Student: The target is large ribosomal subunit protein bL17: MKHGKVHRKLNRTAEHRKAMFANMCAALIKHEQIVTTLPKAKELRPIVEKLVTLGKKGGLDKRRQAIAEMRDIEQVKKLFDVLAPRYKDRNGGYTRIIKAGFRYGDNAAMAVIEFVDRDEDAKGRDSGPTQDNSEAEAA

The starting binder is a nanobody: QLQLVESGGGLVQAGGSLRLSCTASGSAYAIGWFRQGPGKEREFVAYIEIKNGKTYYADSVKGRFTISRDNAKNTLYLQMNSLKSEDTAVYYCAALIEAPYYFKIVWGKGTRVTVSS

The two are predicted to dock like this:
Amino acid sequence: MKHGKVHRKLNRTAEHRKAMFANMCAALIKHEQIVTTLPKAKELRPIVEKLVTLGKKGGLDKRRQAIAEMRDIEQVKKLFDVLAPRYKDRNGGYTRIIKAGFRYGDNAAMAVIEFVDRDEDAKGRDSGPTQDNSEAEAA
Amino acid sequence: QLQLVESGGGLVQAGGSLRLSCTASGSAYAIGWFRQGPGKEREFVAYIEIKNGKTYYADSVKGRFTISRDNAKNTLYLQMNSLKSEDTAVYYCAALIEAPYYFKIVWGKGTRVTVSS
Repeated sequence: MKHGKVHRKLNRTAEHRKAMFANMCAALIKHEQIVTTLPKAKELRPIVEKLVTLGKKGGLDKRRQAIAEMRDIEQVKKLFDVLAPRYKDRNGGYTRIIKAGFRYGDNAAMAVIEFVDRDEDAKGRDSGPTQDNSEAEAA
Repeated sequence: QLQLVESGGGLVQAGGSLRLSCTASGSAYAIGWFRQGPGKEREFVAYIEIKNGKTYYADSVKGRFTISRDNAKNTLYLQMNSLKSEDTAVYYCAALIEAPYYFKIVWGKGTRVTVSS
């Protein structure tokens, strides 16, 4: 039998996991604070801190790399235009993890992951610059 | 939009009791309390899952604090007994709103509790 079903299974699982972390990165950038399981928060932290470092380096190639990772152009704009300038003088350690008890069903350890010096007005809403959708820029 | 309004903070002597209230407008997966003491990180205190009523407590408050909810008033309570100086903090009501891979967390503005002597 020449079924590569194990590899296809792993590819779907890997793609689903990649999409999950892209979504969570975008959510963390948008809200500056989210709650998830402690293992997911610990795994998310290096991913999002790498993205902040890309934003601090700047340039079109770094922006394209961030878009490929996050698949969310709006939050990449916020990453580069808002978060990166905020952390320009900090060398790593842009996020913090706070333990937040356990979930009943699966007893998963829960955690708050947040940006240090976060915008507290971002909770539950978009805190980045208003997306400019004007087509009327003078030629 | 979920809104959270805390009340009940104040000054209390060690060994005393205090009850915090949080009025919530809207629905959530869970509602609870965090606190932040002077020079400390914000820490989990207690929460209740709305659908099943299950409660969770940080080890540091187990047996002394009780979380409860009055569904008719949409009010969350934190009964704090046998208070210690280390319980001095700003107490924040917090609500978790479910999303596919994470929860959003919404905070109240906080209510200060000071435990003296």

How does it sit?

Tutor: All structures and outcomes here are computed predictions, so real binding may differ. Numbering is sequential, not by antibody convention, and residues are the binder's unless marked "target".

Phe103 pairs backbones with target strand residue Val35, which Leu96 and Ile105 also touch. Tyr101 and Tyr102 reach a helical surface, while Tyr47, Glu49 and Tyr56 meet the region around target Phe102 and Tyr104.

Student: Tyr47 hydrogen-bonds to target Phe102, Tyr101 touches target Met20, Asn23 and Met24, and Phe103 rests on target Val35 and Met110. What's the predicted effect of Tyr47Glu, Tyr101Leu and Phe103Ala on binding?

Tutor: Strongly negative. This candidate has no reliable placement. Removing three aromatic rings probably costs too much packing.

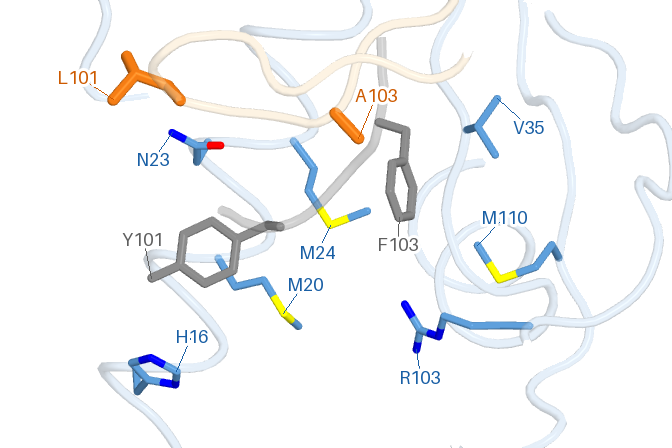
Tyr101Leu and Phe103Ala overlaid on the earlier pose near target Met20, Met24 and Val35, with old side chains gray, new ones orange and target residues blue. Each close-up shows one of several predicted models, with close polar atoms joined by dashes; the text counts only contacts that most of the models share.

Student: Asn52 has no steady partner. Does Asn52Ser strengthen the binder's hold?

Tutor: No, predicted binding stays roughly where it was. Serine finds no partner either, which may be why. The starting design remains the incumbent, our best so far.

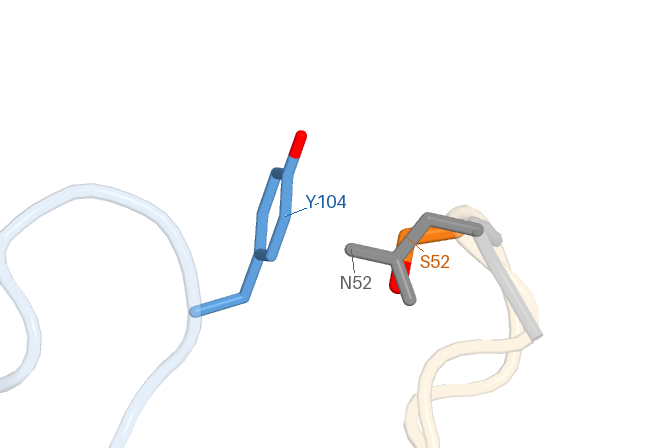
Asn52Ser near target Tyr104.

Student: Glu49 hydrogen-bonds to target Tyr104's backbone, Lys54 is free, and Tyr101 lies against the helix. Does the Glu49Met, Lys54Val, Tyr101Met candidate bind more tightly than the incumbent?

Tutor: No, less tightly, as modelled. Met49 and Val54 both touch target Tyr104, but the hydrogen bond goes and Met101 misses target Asn23. Those losses may outweigh the new packing.

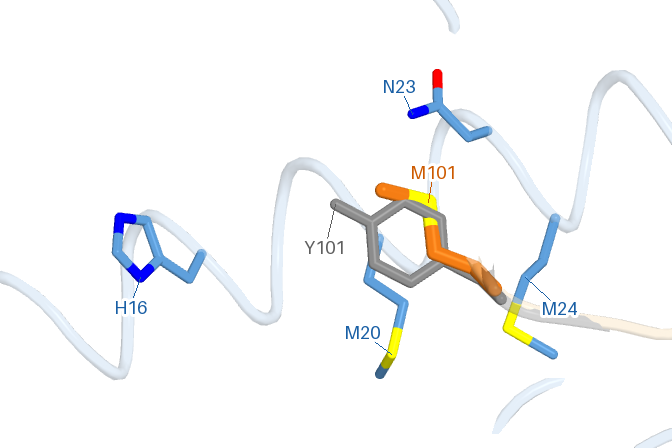
Tyr101Met near target Met20, Asn23 and Met24.

Student: Tyr56 touches target Phe102, Leu96 target Val35, and Ile105 target Gln33 and Val35. True or false: with Tyr56Ile, Leu96Trp and Ile105Leu, the binder no longer binds as well.

Tutor: True, it is predicted to bind less well. Ile56 meets target Tyr104 instead, while Trp96 and Leu105 touch only target Val35. The lost contacts with target Phe102 and Gln33 could each matter.

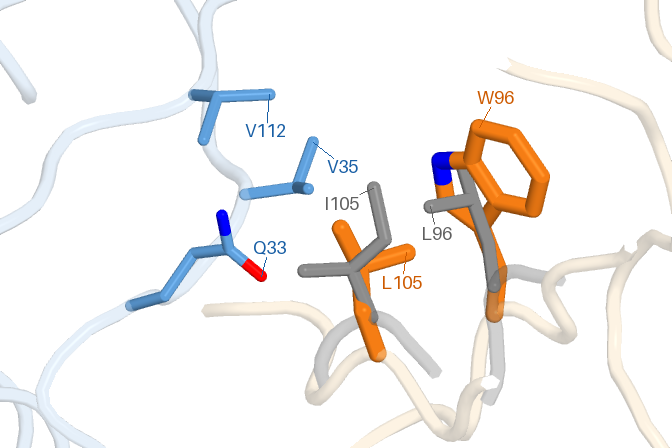
Ile105Leu and Leu96Trp near target Gln33, Val35 and Val112.

Student: Tyr29 is free, Glu49 bonds to target Tyr104, and Phe103 spans target Val35 and Met110. Tyr29Gln, Glu49Gln and Phe103Ile: good idea or bad?

Tutor: Bad; predicted binding drops sharply. Gln29 stays free, and Gln49 loses the bond, only grazing target Arg103. Ile103 keeps the backbone pairing but misses target Met110, perhaps lacking the ring's reach.

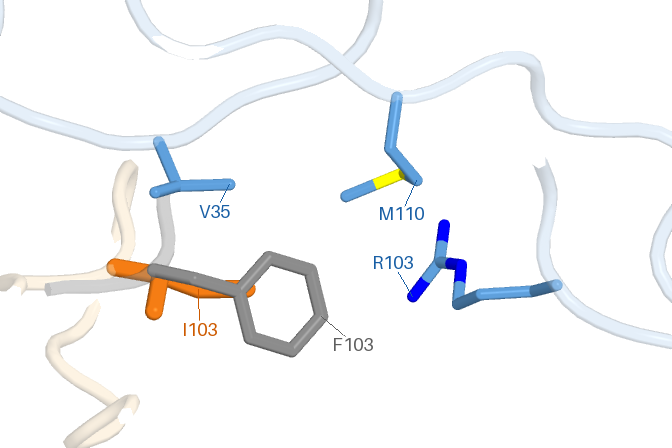
Phe103Ile near target Val35, Arg103 and Met110.

Student: Asn52 and Ile97 lack steady contacts, and Lys104 leans on target His31. After Asn52Ser, Ile97Leu and Lys104Leu, how well does it bind?

Tutor: Better than before, by prediction, so this becomes the incumbent. Ser52 stays free, Leu97 reaches target Pro129, and Leu104 keeps target His31. Nonpolar packing against those two rings plausibly helps, though neither leucine's effect is isolated.

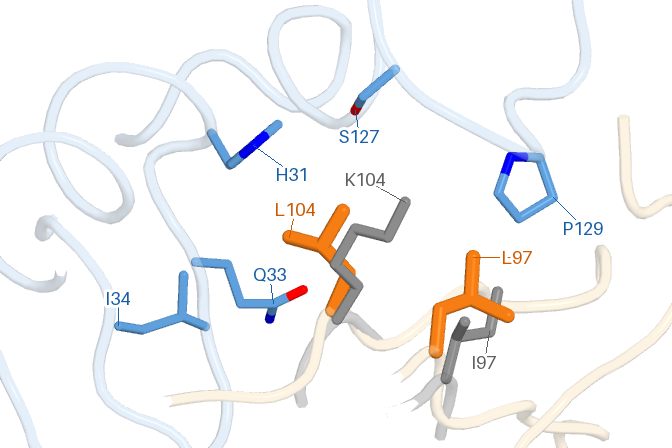
Lys104Leu and Ile97Leu near target His31 and Pro129.

Student: With Leu104 against target His31, what's the expected effect of Leu104Ala?

Tutor: Negative. Alanine loses that contact, the pose shifts, and Phe34 leaves target Ala100. A longer side chain here seems to brace the wider interface.

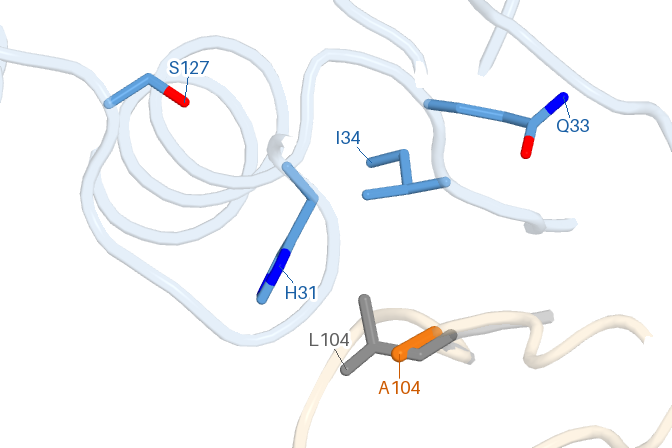
Leu104Ala near target His31 and Ser127.

Student: Glu49 now lacks a steady partner, Leu96 touches target Val35 and Phe102, and Leu104 target His31. Do Glu49Asp, Leu96Tyr and Leu104Phe strengthen the hold?

Tutor: No, modelled binding gets weaker. Asp49 touches target Tyr104, Tyr96 trades target Phe102 for a hydrogen bond to target Ala100's backbone, and Phe104 adds target Lys123. These contacts don't readily explain the decline.

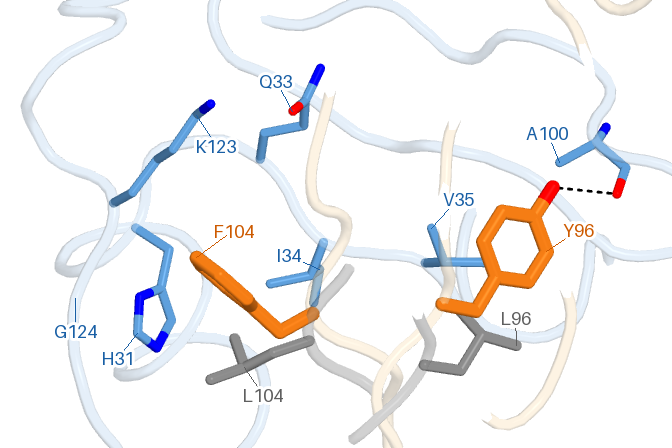
Leu104Phe and Leu96Tyr near target His31, Val35, Ala100 and Lys123.

Student: Tyr47 engages target Phe102 and Arg103, Tyr102 target Ala27 and Ile34, and Ile105 target Gln33, Val35 and Lys123. Does the Tyr47Val, Tyr102Leu, Ile105Asp candidate bind more tightly?

Tutor: No, far less tightly in the prediction, with no dependable pose. Two rings disappear and a charge replaces a hydrocarbon beside target Val35; any of these could be costly.

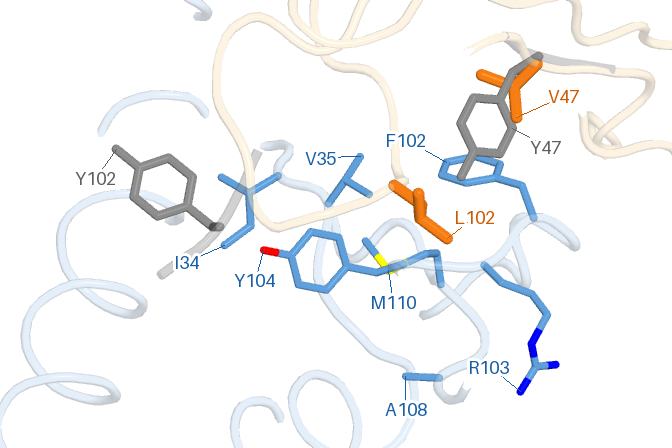
Tyr102Leu and Tyr47Val overlaid on the earlier pose near target Ile34 and Phe102.

Student: Glu49 is still unpartnered. True or false: with Glu49Trp, the binder falls short of the incumbent.

Tutor: False; it is expected to bind better, and the substitution is kept. Trp49 hydrogen-bonds to target Phe102's backbone and lies against target Arg103 and Tyr104. Tyr47's bond moves from the backbone of target Arg103 to that of target Ala100, and Tyr56 takes over the former. The indole probably suits this patch by offering both a broad face and a hydrogen-bond donor.

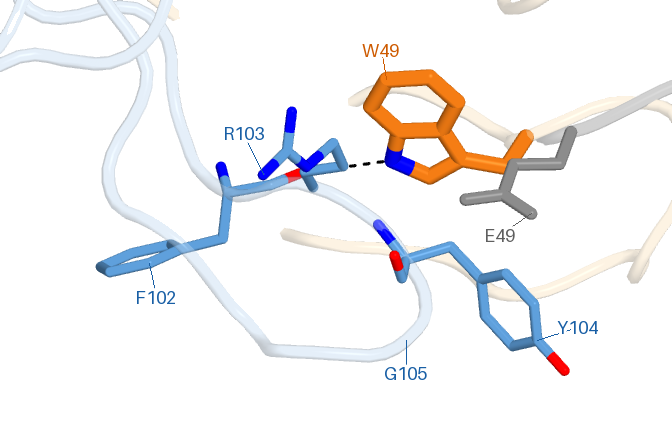
Glu49Trp near target Phe102, Arg103 and Tyr104.

Student: Ile50 and Ala99 are free, while Lys54 now touches target Tyr104. Ile50Val, Lys54Ala and Ala99Arg: good idea or bad?

Tutor: Neither, really. Predicted binding holds steady, and the incumbent stays. Ala54 still touches target Tyr104, suggesting lysine's length is dispensable. Arg99 brushes target Thr130 and Glu137, while Tyr47 leaves target Ala100 and Gly101.

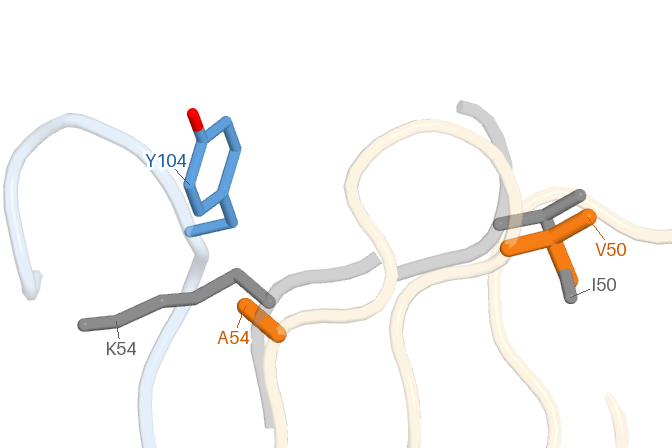
Lys54Ala and Ile50Val near target Tyr104.

Student: Ile105 sits against target Gln33 and Val35, its backbone bonded to target Lys123. After Ile105Tyr, how well does it bind?

Tutor: Much less well, the prediction says. Tyr105 touches target Val35 and Val112 but loses target Gln33 and Lys123, and Tyr47 leaves target Ala100 and Gly101. The long ring probably fits poorly where compact isoleucine sits.

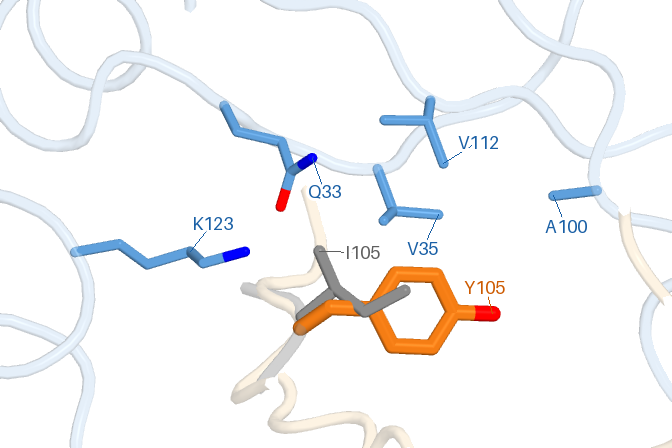
Ile105Tyr near target Gln33, Val35, Val112 and Lys123.

Student: Tyr29, Ala99 and Pro100 make no lasting target contacts. What's the predicted effect of Tyr29Asp, Ala99Arg and Pro100Arg?

Tutor: Positive, and all three carry forward. None gains a steady partner, and Tyr47 loses its contact with target Gly101 and its bond to target Phe102, so contacts don't explain the gain.

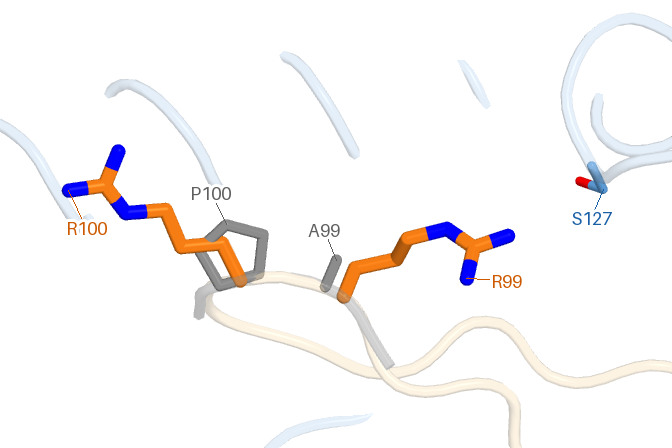
Ala99Arg and Pro100Arg near target Ser127.

Student: Lys54 touches target Tyr104, Phe103 target Val35 and Met110, and Leu104 target His31 and Ser127. Do Lys54Phe, Phe103Trp and Leu104Arg strengthen the hold?

Tutor: No, computed binding weakens. Phe54 keeps its partner and Trp103 adds target Thr36 and Arg103, but Arg104 loses target Ser127 and Tyr56 loses target Asn107. Target Lys123 gives up its bond to Ile105 and sits near Trp107 and Arg42, where repulsion between positive charges may contribute.

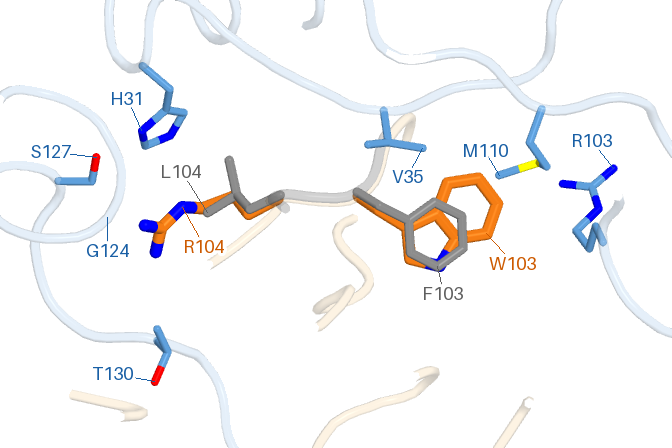
Phe103Trp and Leu104Arg near target His31, Val35 and Met110.

Student: Trp49 engages target Phe102 through Tyr104, Lys54 target Tyr104, and Ile105 target Gln33, Val35 and Lys123. Does the Trp49Glu, Lys54Trp, Ile105Trp candidate bind more tightly?

Tutor: No, far less tightly by prediction, and its placement is uncertain. Undoing the helpful tryptophan and crowding position 105 are both plausible causes.

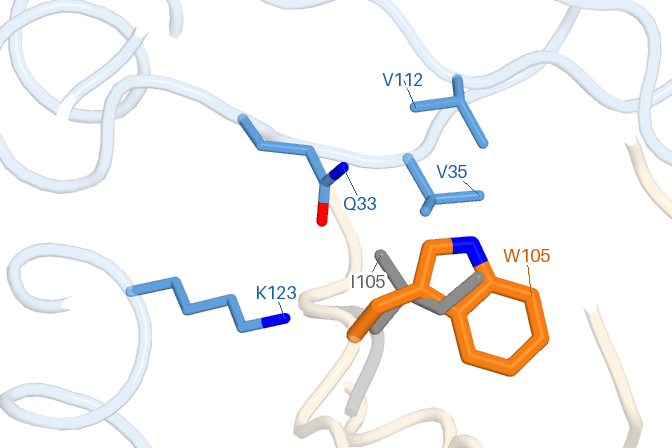
Ile105Trp near target Gln33, Val35 and Val112.

Student: Arg99 and Val106 are free, and Ile105 has those same partners. True or false: with Arg99Gln, Ile105Tyr and Val106Tyr, it no longer binds as well.

Tutor: True, predicted binding is much weaker. Gln99 stays free and Tyr106 touches target Lys123. Tyr105 again swaps target Gln33 for target Val112, but keeps its backbone bond, which points toward side-chain fit as the problem.

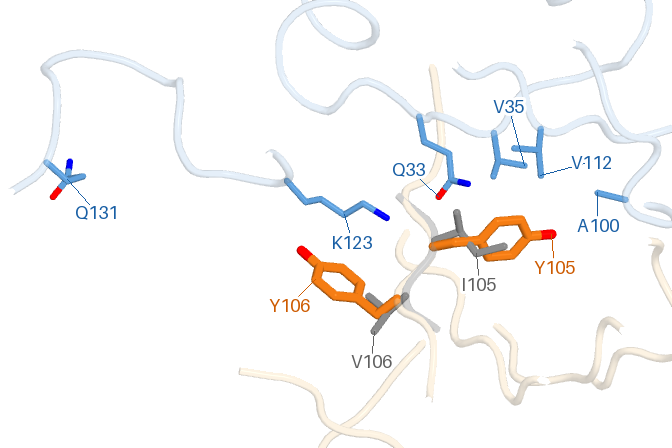
Ile105Tyr and Val106Tyr near target Val35, Val112 and Lys123.

Student: Tyr47 bonds to target Ala100, Leu97 grazes target Ser127, and Arg99 is free. Tyr47Ser, Leu97Tyr and Arg99Asp: good idea or bad?

Tutor: Neither; expected binding holds steady, and the incumbent stays. Ser47 only skims target Phe102, Tyr97 rests on target Gly128 and Pro129, and Asp99 is free. A gain at 97 may offset a loss at 47, or neither may matter much.

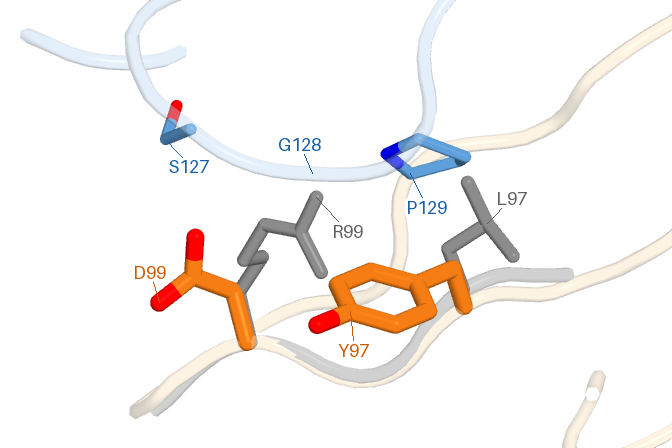
Leu97Tyr and Arg99Asp near target Ser127, Gly128 and Pro129.

Student: Which design comes out best overall?

Tutor: The one carrying Tyr29Asp, Glu49Trp, Asn52Ser, Ile97Leu, Ala99Arg, Pro100Arg and Lys104Leu: QLQLVESGGGLVQAGGSLRLSCTASGSADAIGWFRQGPGKEREFVAYIWIKSGKTYYADSVKGRFTISRDNAKNTLYLQMNSLKSEDTAVYYCAALLERRYYFLIVWGKGTRVTVSS

It is predicted to bind far better than the start, with a confidently modelled interface.

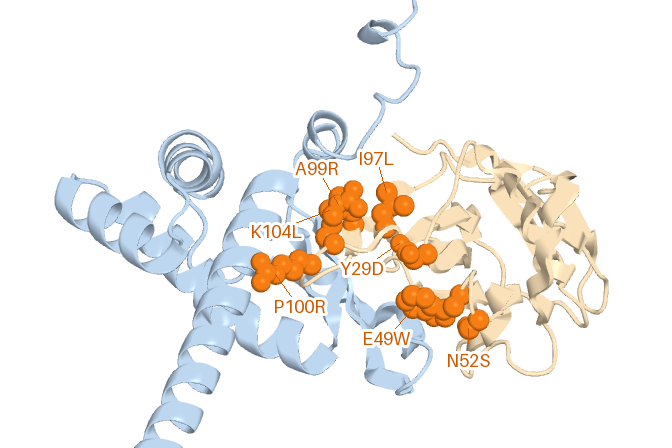
The final complex, with the target pale blue, the binder pale orange and side chains that differ from the start as orange spheres.

Student: What does this target want from a binder?

Tutor: The predictions favor closely fitted hydrophobic side chains around target Val35: Leu96, Phe103 with its backbone pairing, and compact, branched Ile105. They favor tryptophan at 49 against target Phe102 through Tyr104, and leucine at 104 against target His31. Single substitutions support the choices at 49, 104 and 105. The case for Leu96, Phe103 and the tyrosines at 56, 101 and 102 rests on combined changes, while positions 52 and 99 appear tolerant.

They argue against large rings or charge at 105, trimming 104 to alanine, and stripping aromatics from 101 through 103. Extra bulk at 96 or 103 also appears only in candidates with weaker predicted binding, even when it adds contacts.